# Mutating a nanobody against an HsdR N-terminal domain

A leucine in a target loop lies at the heart of this binding site, with the nanobody's CDR2 gathered around it. The target is the type I restriction enzyme HsdR N-terminal domain-containing protein of a Saprospiraceae bacterium. All structures and binding effects here are predictions, and none is measured.

Target sequence: MNLEKYFTFLKRNEGKIFDPIRKKWFIETKEEIVRQLMLHYLIYELKYGSGRIAVEKRIKLGNTIKRFDIVIYDLHIQPMILIECKSYTLDIKESAIYQIARYNITLKAPYLCITNGLIQNCAYINFTDMKIEKIDSLPYCISG

Starting nanobody: EVQLVESGGGLVQAGGSLRLSCVASGITIKDKLLAWYRQPPGNERDWVATIDSKLTDYADSVKGRFTVSRDNAKNTLYLQMNSLEPEDTATYYCWDFQSDIWGQGTLVTVSS

Numbering is sequential along each chain, and residues belong to the nanobody unless marked as the target's. Initially, CDR2 meets target Leu75, His76 and Arg52, CDR1 lies against target Gly51, and CDR3 covers target Tyr73 and Ile77. Each mutant is built on, and compared with, the best design so far, called the current lead.

## Ser53 to Ala

With Ser53 to Ala, predicted affinity worsens. This CDR2 serine only grazes target Gly49 and Ser50, yet the mutant has no reliable docking. Its hydroxyl may support the loop's shape.

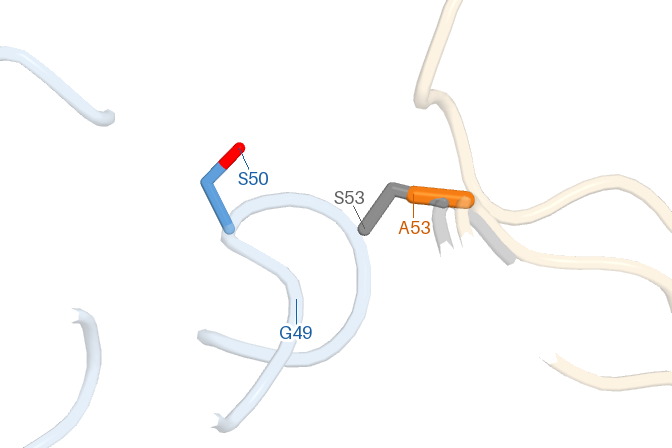
Ser53 to Ala near target Gly49 and Ser50, with the old side chain gray, the new orange and target residues blue. The close-ups each come from a single predicted structure, whose polar contacts are dashed; the text counts only contacts that most of the models share.

## Asp52 to Leu

Asp52 to Leu is a setback for predicted binding. In CDR2, the aspartate forms a salt bridge with target Arg52 and rests against target Leu75. Leucine cannot pair with that charge, which probably explains the uncertain placement.

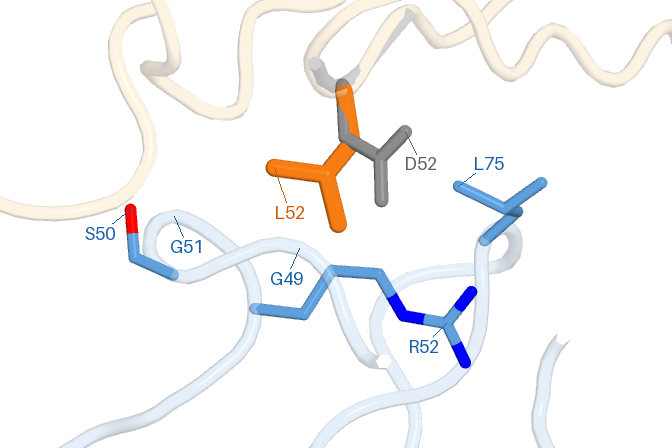
Asp52 to Leu, overlaid on the earlier pose, near target Arg52 and Leu75.

## Phe97 to Val

Phe97 to Val leaves computed binding about unchanged. Valine keeps this CDR3 position's contacts with target Tyr73 and Ile77, while Gln98 gains contact with target Gly51 and hydrogen bonds to the backbone of target Ser50 and Ile53. These may offset the lost ring, but the lead keeps phenylalanine.

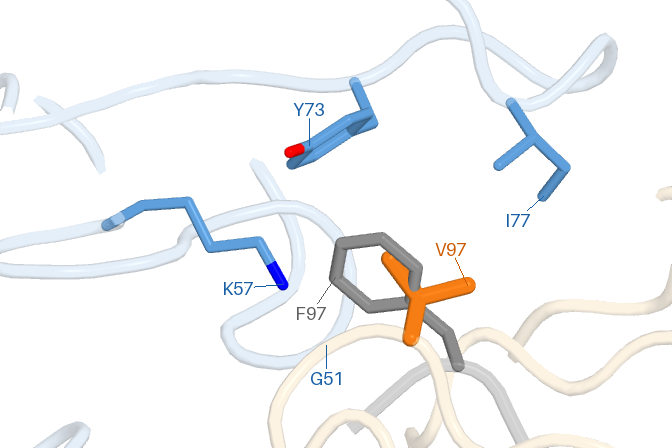
Phe97 to Val near target Tyr73 and Ile77.

## Ser53 to Val

The predicted effect of Ser53 to Val is a reduction in binding. The light touch on target Gly49 and Ser50 again gives way to uncertain docking. Alanine and valine differ in size but both lack a hydroxyl, suggesting that polarity matters here.

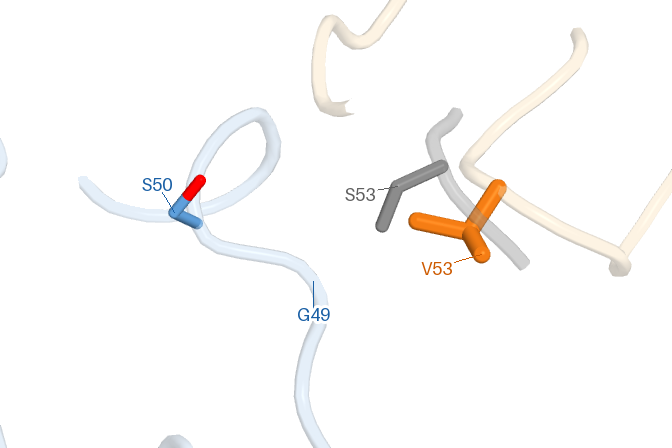
Ser53 to Val near target Gly49 and Ser50.

## Thr56 to Ser

With Thr56 to Ser, predicted affinity improves greatly, and the mutant becomes the current lead. Both residues merely brush target Leu75, and Leu33 loses contact with target Arg52, so contacts do not explain the gain. Removing threonine's branch may let CDR2 settle more comfortably.

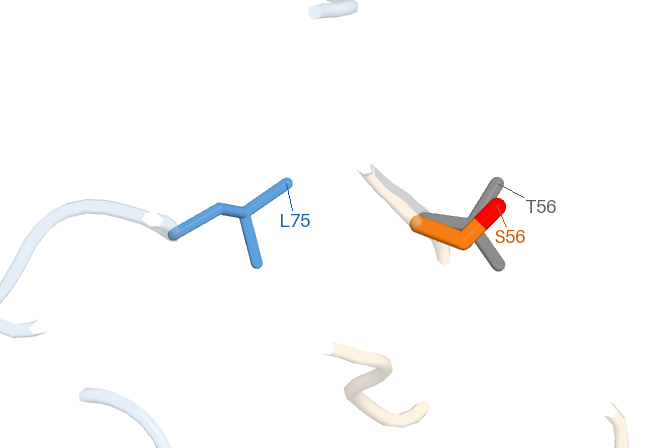
Thr56 to Ser beside target Leu75.

## Gln98 to Asp

Gln98 to Asp is an improvement for modelled binding and is carried forward. In the lead, this CDR3 glutamine has no consistent partner. Aspartate forms a salt bridge and a backbone hydrogen bond with target Lys57, and Leu33 regains target Arg52. Charge pairing is the likely benefit.

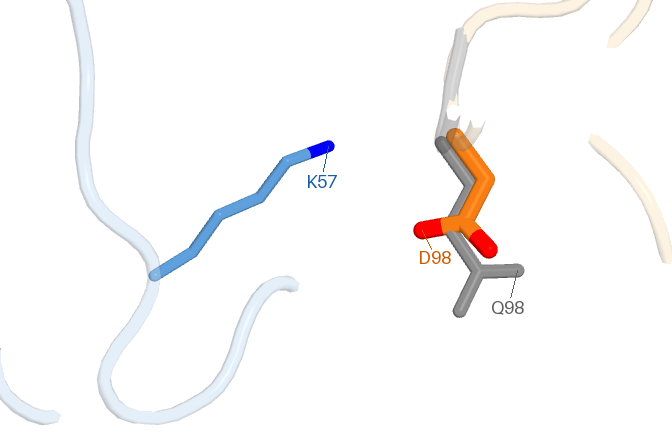
Gln98 to Asp beside target Lys57.

## Asp31 to Glu

Asp31 to Glu leaves predicted binding about level, so the lead stands. This CDR1 position hydrogen-bonds to target Gly51 backbone to backbone, which either acid can do. Leu33 loses target Arg52 without evident cost.

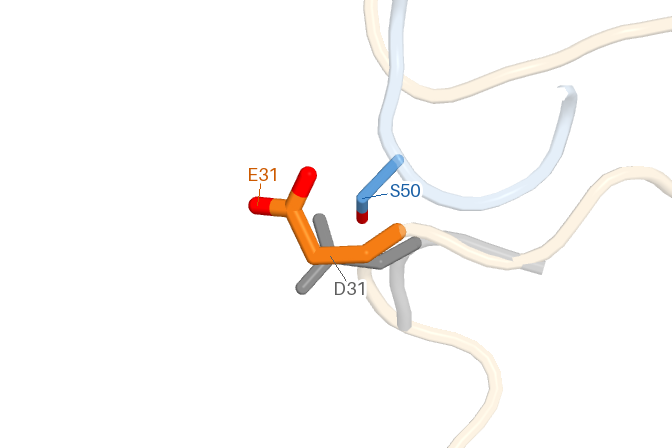
Asp31 to Glu near target Ser50.

## Asp31 to Lys

The computed effect of Asp31 to Lys is weaker binding. The backbone bond to target Gly51 survives, so contacts offer no explanation. Since glutamate is tolerated, a positive charge may be unwelcome at a site containing target Arg52 and Lys57.

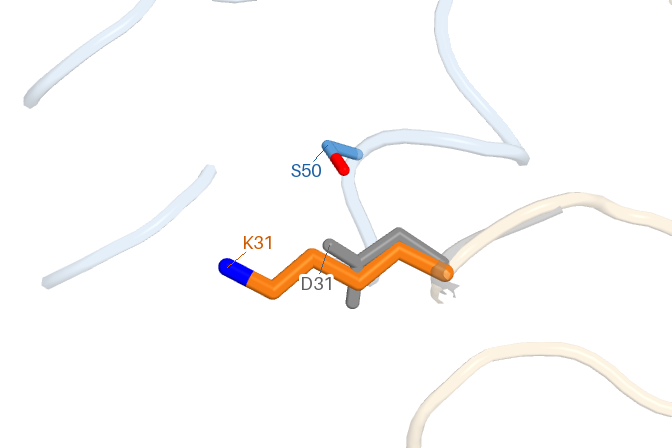
Asp31 to Lys near target Ser50.

## Asp57 to Asn and Phe97 to Met

With Asp57 to Asn and Phe97 to Met, predicted affinity worsens sharply. In the lead, Asp57 of CDR2 lies against target Leu75 and hydrogen-bonds to target His76, while Phe97 covers target Tyr73 and Ile77. The mutant cannot be placed reliably, and the lost charge and lost ring cannot be judged separately.

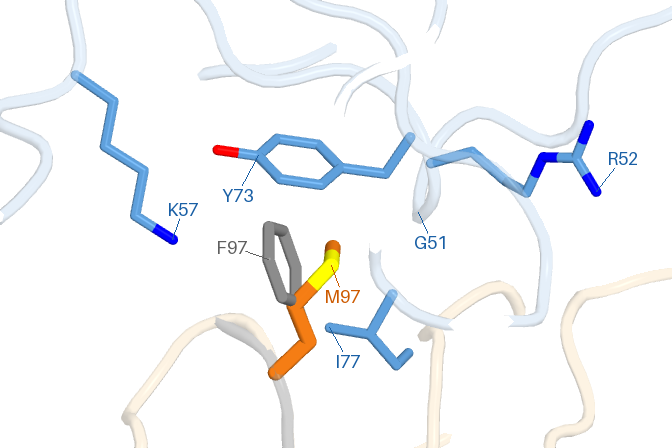
Phe97 to Met, overlaid on the earlier pose, near target Tyr73 and Ile77.

## Thr50 to Ser and Leu55 to Gly

Together, Thr50 to Ser and Leu55 to Gly improve predicted binding, giving a new lead. Both lie in CDR2. Serine preserves the packing on target Leu75 and the hydrogen bond to its backbone. Leu55, by now resting on target Ser143, gives way to a glycine that skims target Arg52 and Leu75.

Lys54 trades its bond to the backbone of target Lys47 for packing on target Tyr48 and Gly49, and Phe97 loses target Ile77. Smaller residues may let the loop reseat, although neither mutation can be credited alone.

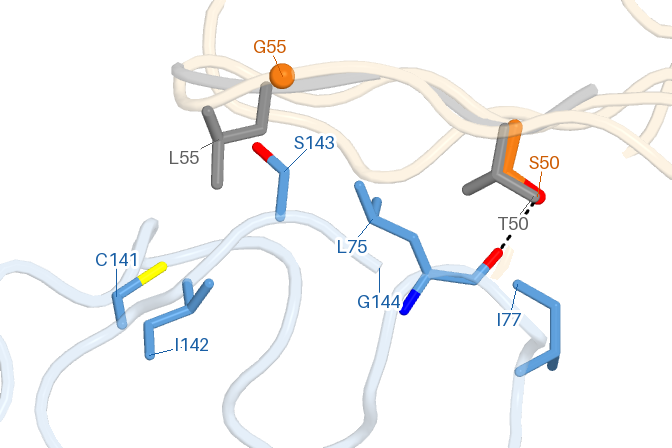
Thr50 to Ser and Leu55 to Gly near target Leu75 and Ser143.

## Asp57 to His

Asp57 to His weakens computed binding severely. Aspartate's contacts with target Leu75 and His76 give way to an unresolved placement. A short, charged hydrogen-bond acceptor probably suits this spot better than a largely neutral ring.

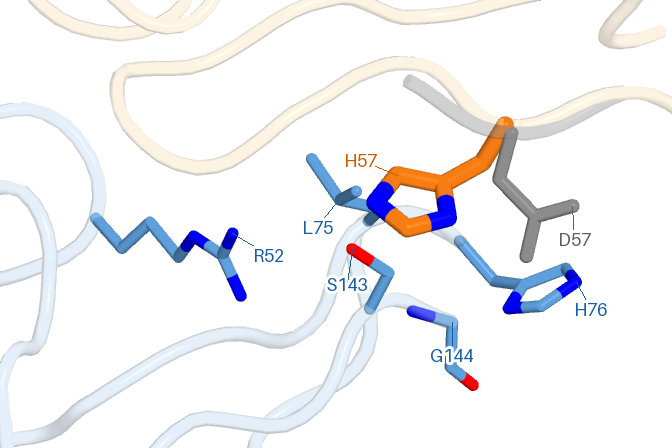
Asp57 to His, overlaid on the earlier pose, near target Leu75 and His76.

## Asp52 to Tyr and Phe97 to Leu

The predicted effect of Asp52 to Tyr with Phe97 to Leu is a large reduction in binding. The mutations remove the acid paired with target Arg52 and the ring against target Tyr73, and no dependable pose emerges. The earlier Asp52 to Leu mutant makes the lost salt bridge a suspect, though Leu97 may contribute.

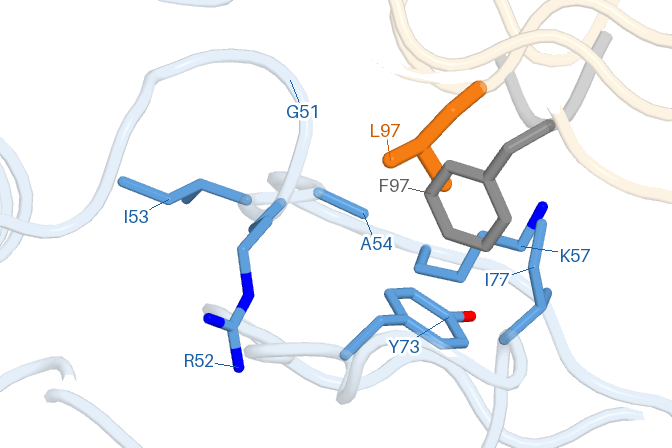
Phe97 to Leu near target Tyr73 and Ile77.

## Ser56 to Ala

With Ser56 to Ala, predicted affinity is roughly maintained, and the lead keeps serine. Alanine still grazes target Leu75 and also brushes target Gly144. The hydroxyl appears dispensable, consistent with a preference for a small, unbranched residue.

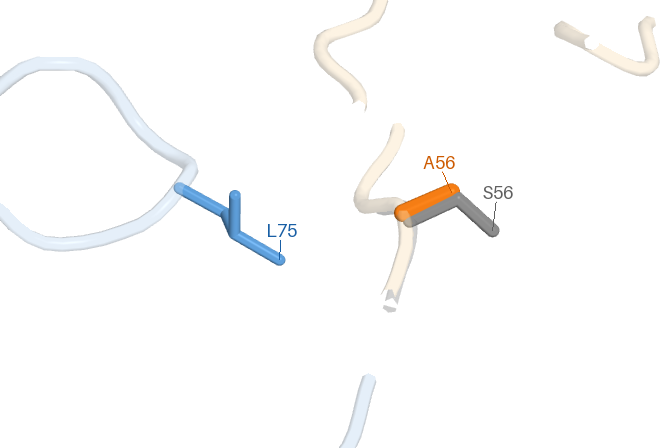
Ser56 to Ala beside target Leu75.

## Gly55 to Lys and Asp57 to Ser

Gly55 to Lys with Asp57 to Ser is a major setback for modelled binding. Lysine reaches target Ile142, replacing glycine's faint contacts with target Arg52 and Leu75. Serine stays against target Leu75 but lacks the bond to target His76. That loss, added bulk or the shift toward positive charge could each be responsible.

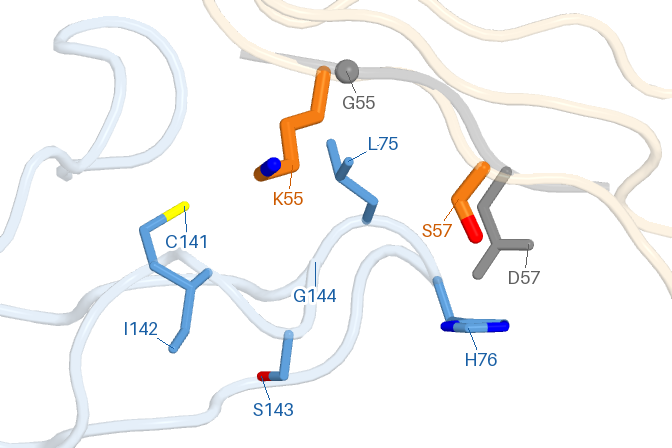
Gly55 to Lys and Asp57 to Ser near target Leu75, His76 and Ile142.

## Phe97 to Gln

Phe97 to Gln leaves predicted binding far weaker. The nanobody adopts a different pose, in which position 97 leaves target Tyr73 for target Lys66 and Arg67, hydrogen-bonding to the latter's backbone. Valine's earlier tolerance suggests that the original patch needs a nonpolar partner, though not necessarily an aromatic one.

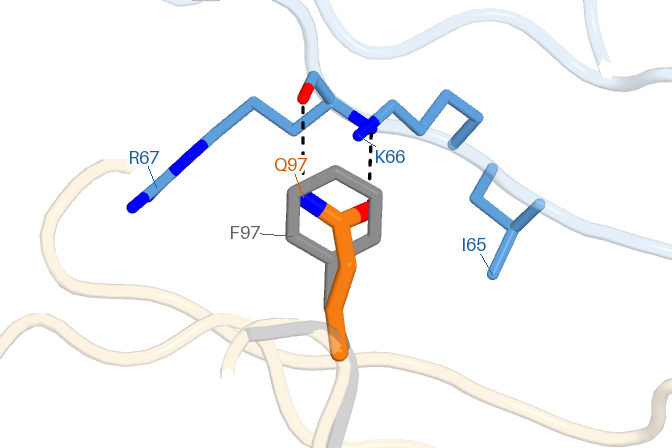
Phe97 to Gln, with the old binder overlaid on the new pose, near target Lys66 and Arg67.

## Lys32 to Asp

The computed effect of Lys32 to Asp on binding is about neutral, so the lead stands. Either CDR1 residue only skims target Gly51, which may be why reversing the charge matters little.

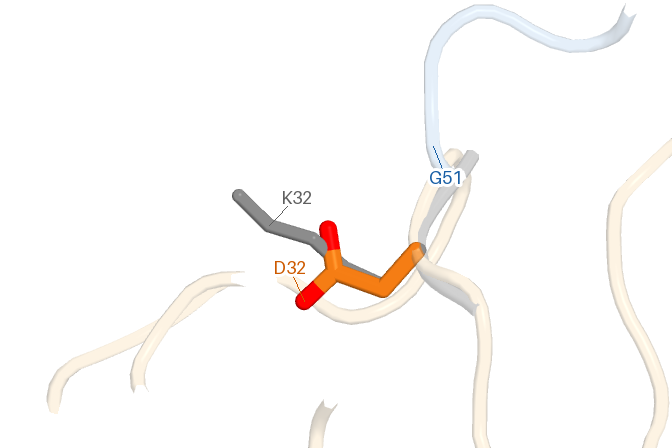
Lys32 to Asp beside target Gly51.

## Ser50 to Phe and Gly55 to Ser

With Ser50 to Phe and Gly55 to Ser, predicted affinity falls steeply. Phenylalanine cannot supply serine's hydroxyl to the backbone of target Leu75, and position 55 loses glycine's flexibility beside target Arg52. Docking becomes uncertain. Crowding is plausible, but the mutations are not tested separately.

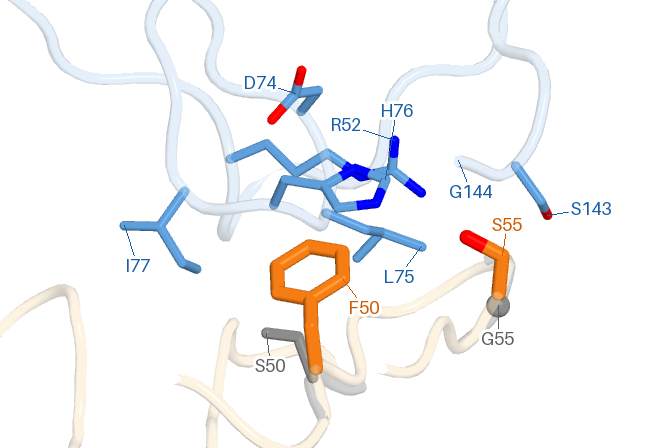
Ser50 to Phe and Gly55 to Ser, overlaid on the earlier pose, near target Arg52 and Leu75.

## Ile51 to Tyr

Ile51 to Tyr is a setback for predicted binding. Neither residue at this CDR2 position holds a lasting target contact, so the interface does not explain it. The larger ring may disturb the nanobody's own packing.

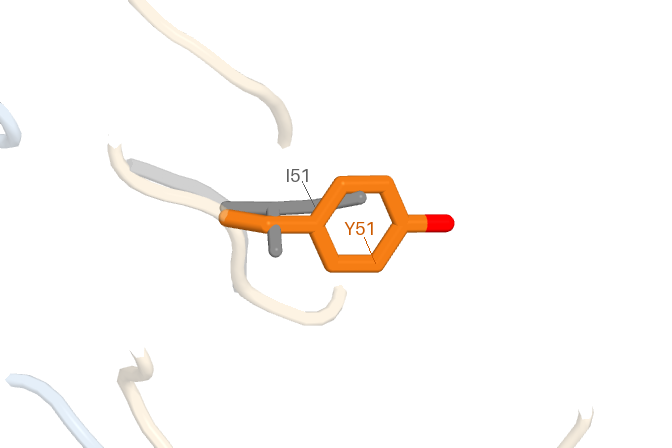
Ile51 to Tyr, with no target residue close enough to draw.

## What the target asks of a binder

The best design combines Thr50 to Ser, Leu55 to Gly, Thr56 to Ser and Gln98 to Asp. It has a confidently modelled interface and far better predicted binding than the start.

Final nanobody: EVQLVESGGGLVQAGGSLRLSCVASGITIKDKLLAWYRQPPGNERDWVASIDSKGSDYADSVKGRFTVSRDNAKNTLYLQMNSLEPEDTATYYCWDFDSDIWGQGTLVTVSS

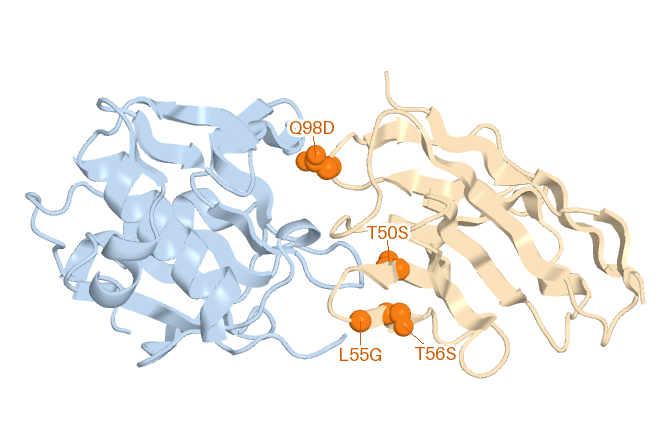
The final complex, with the target pale blue, the binder pale orange and mutated side chains as orange spheres.

The predictions favor a compact CDR2 around target Leu75. Asp52 pairs with target Arg52, Asp57 hydrogen-bonds to target His76, and a small hydroxyl residue at 50 reaches the backbone of target Leu75. Serine suits position 53, serine or alanine suits 56, and glycine at 55 is favored alongside Ser50.

Around this centre, framework Trp47 meets target His76, Leu33 and Trp95 cover target Ile77, and Lys54 rests on target Tyr48 and Gly49, although these positions are untested. Phenylalanine or valine at 97 suits target Tyr73. Acids are favored at 31 and 98, though Asp98's bridge to target Lys57 is not among the final model's steady contacts.

The predictions argue against replacing Asp52 or Asp57, and against nonpolar residues at 53, lysine at 31, tyrosine at 51 and glutamine at 97. Bulk at 50 or 55 is also suspect, on the weaker evidence of paired mutations.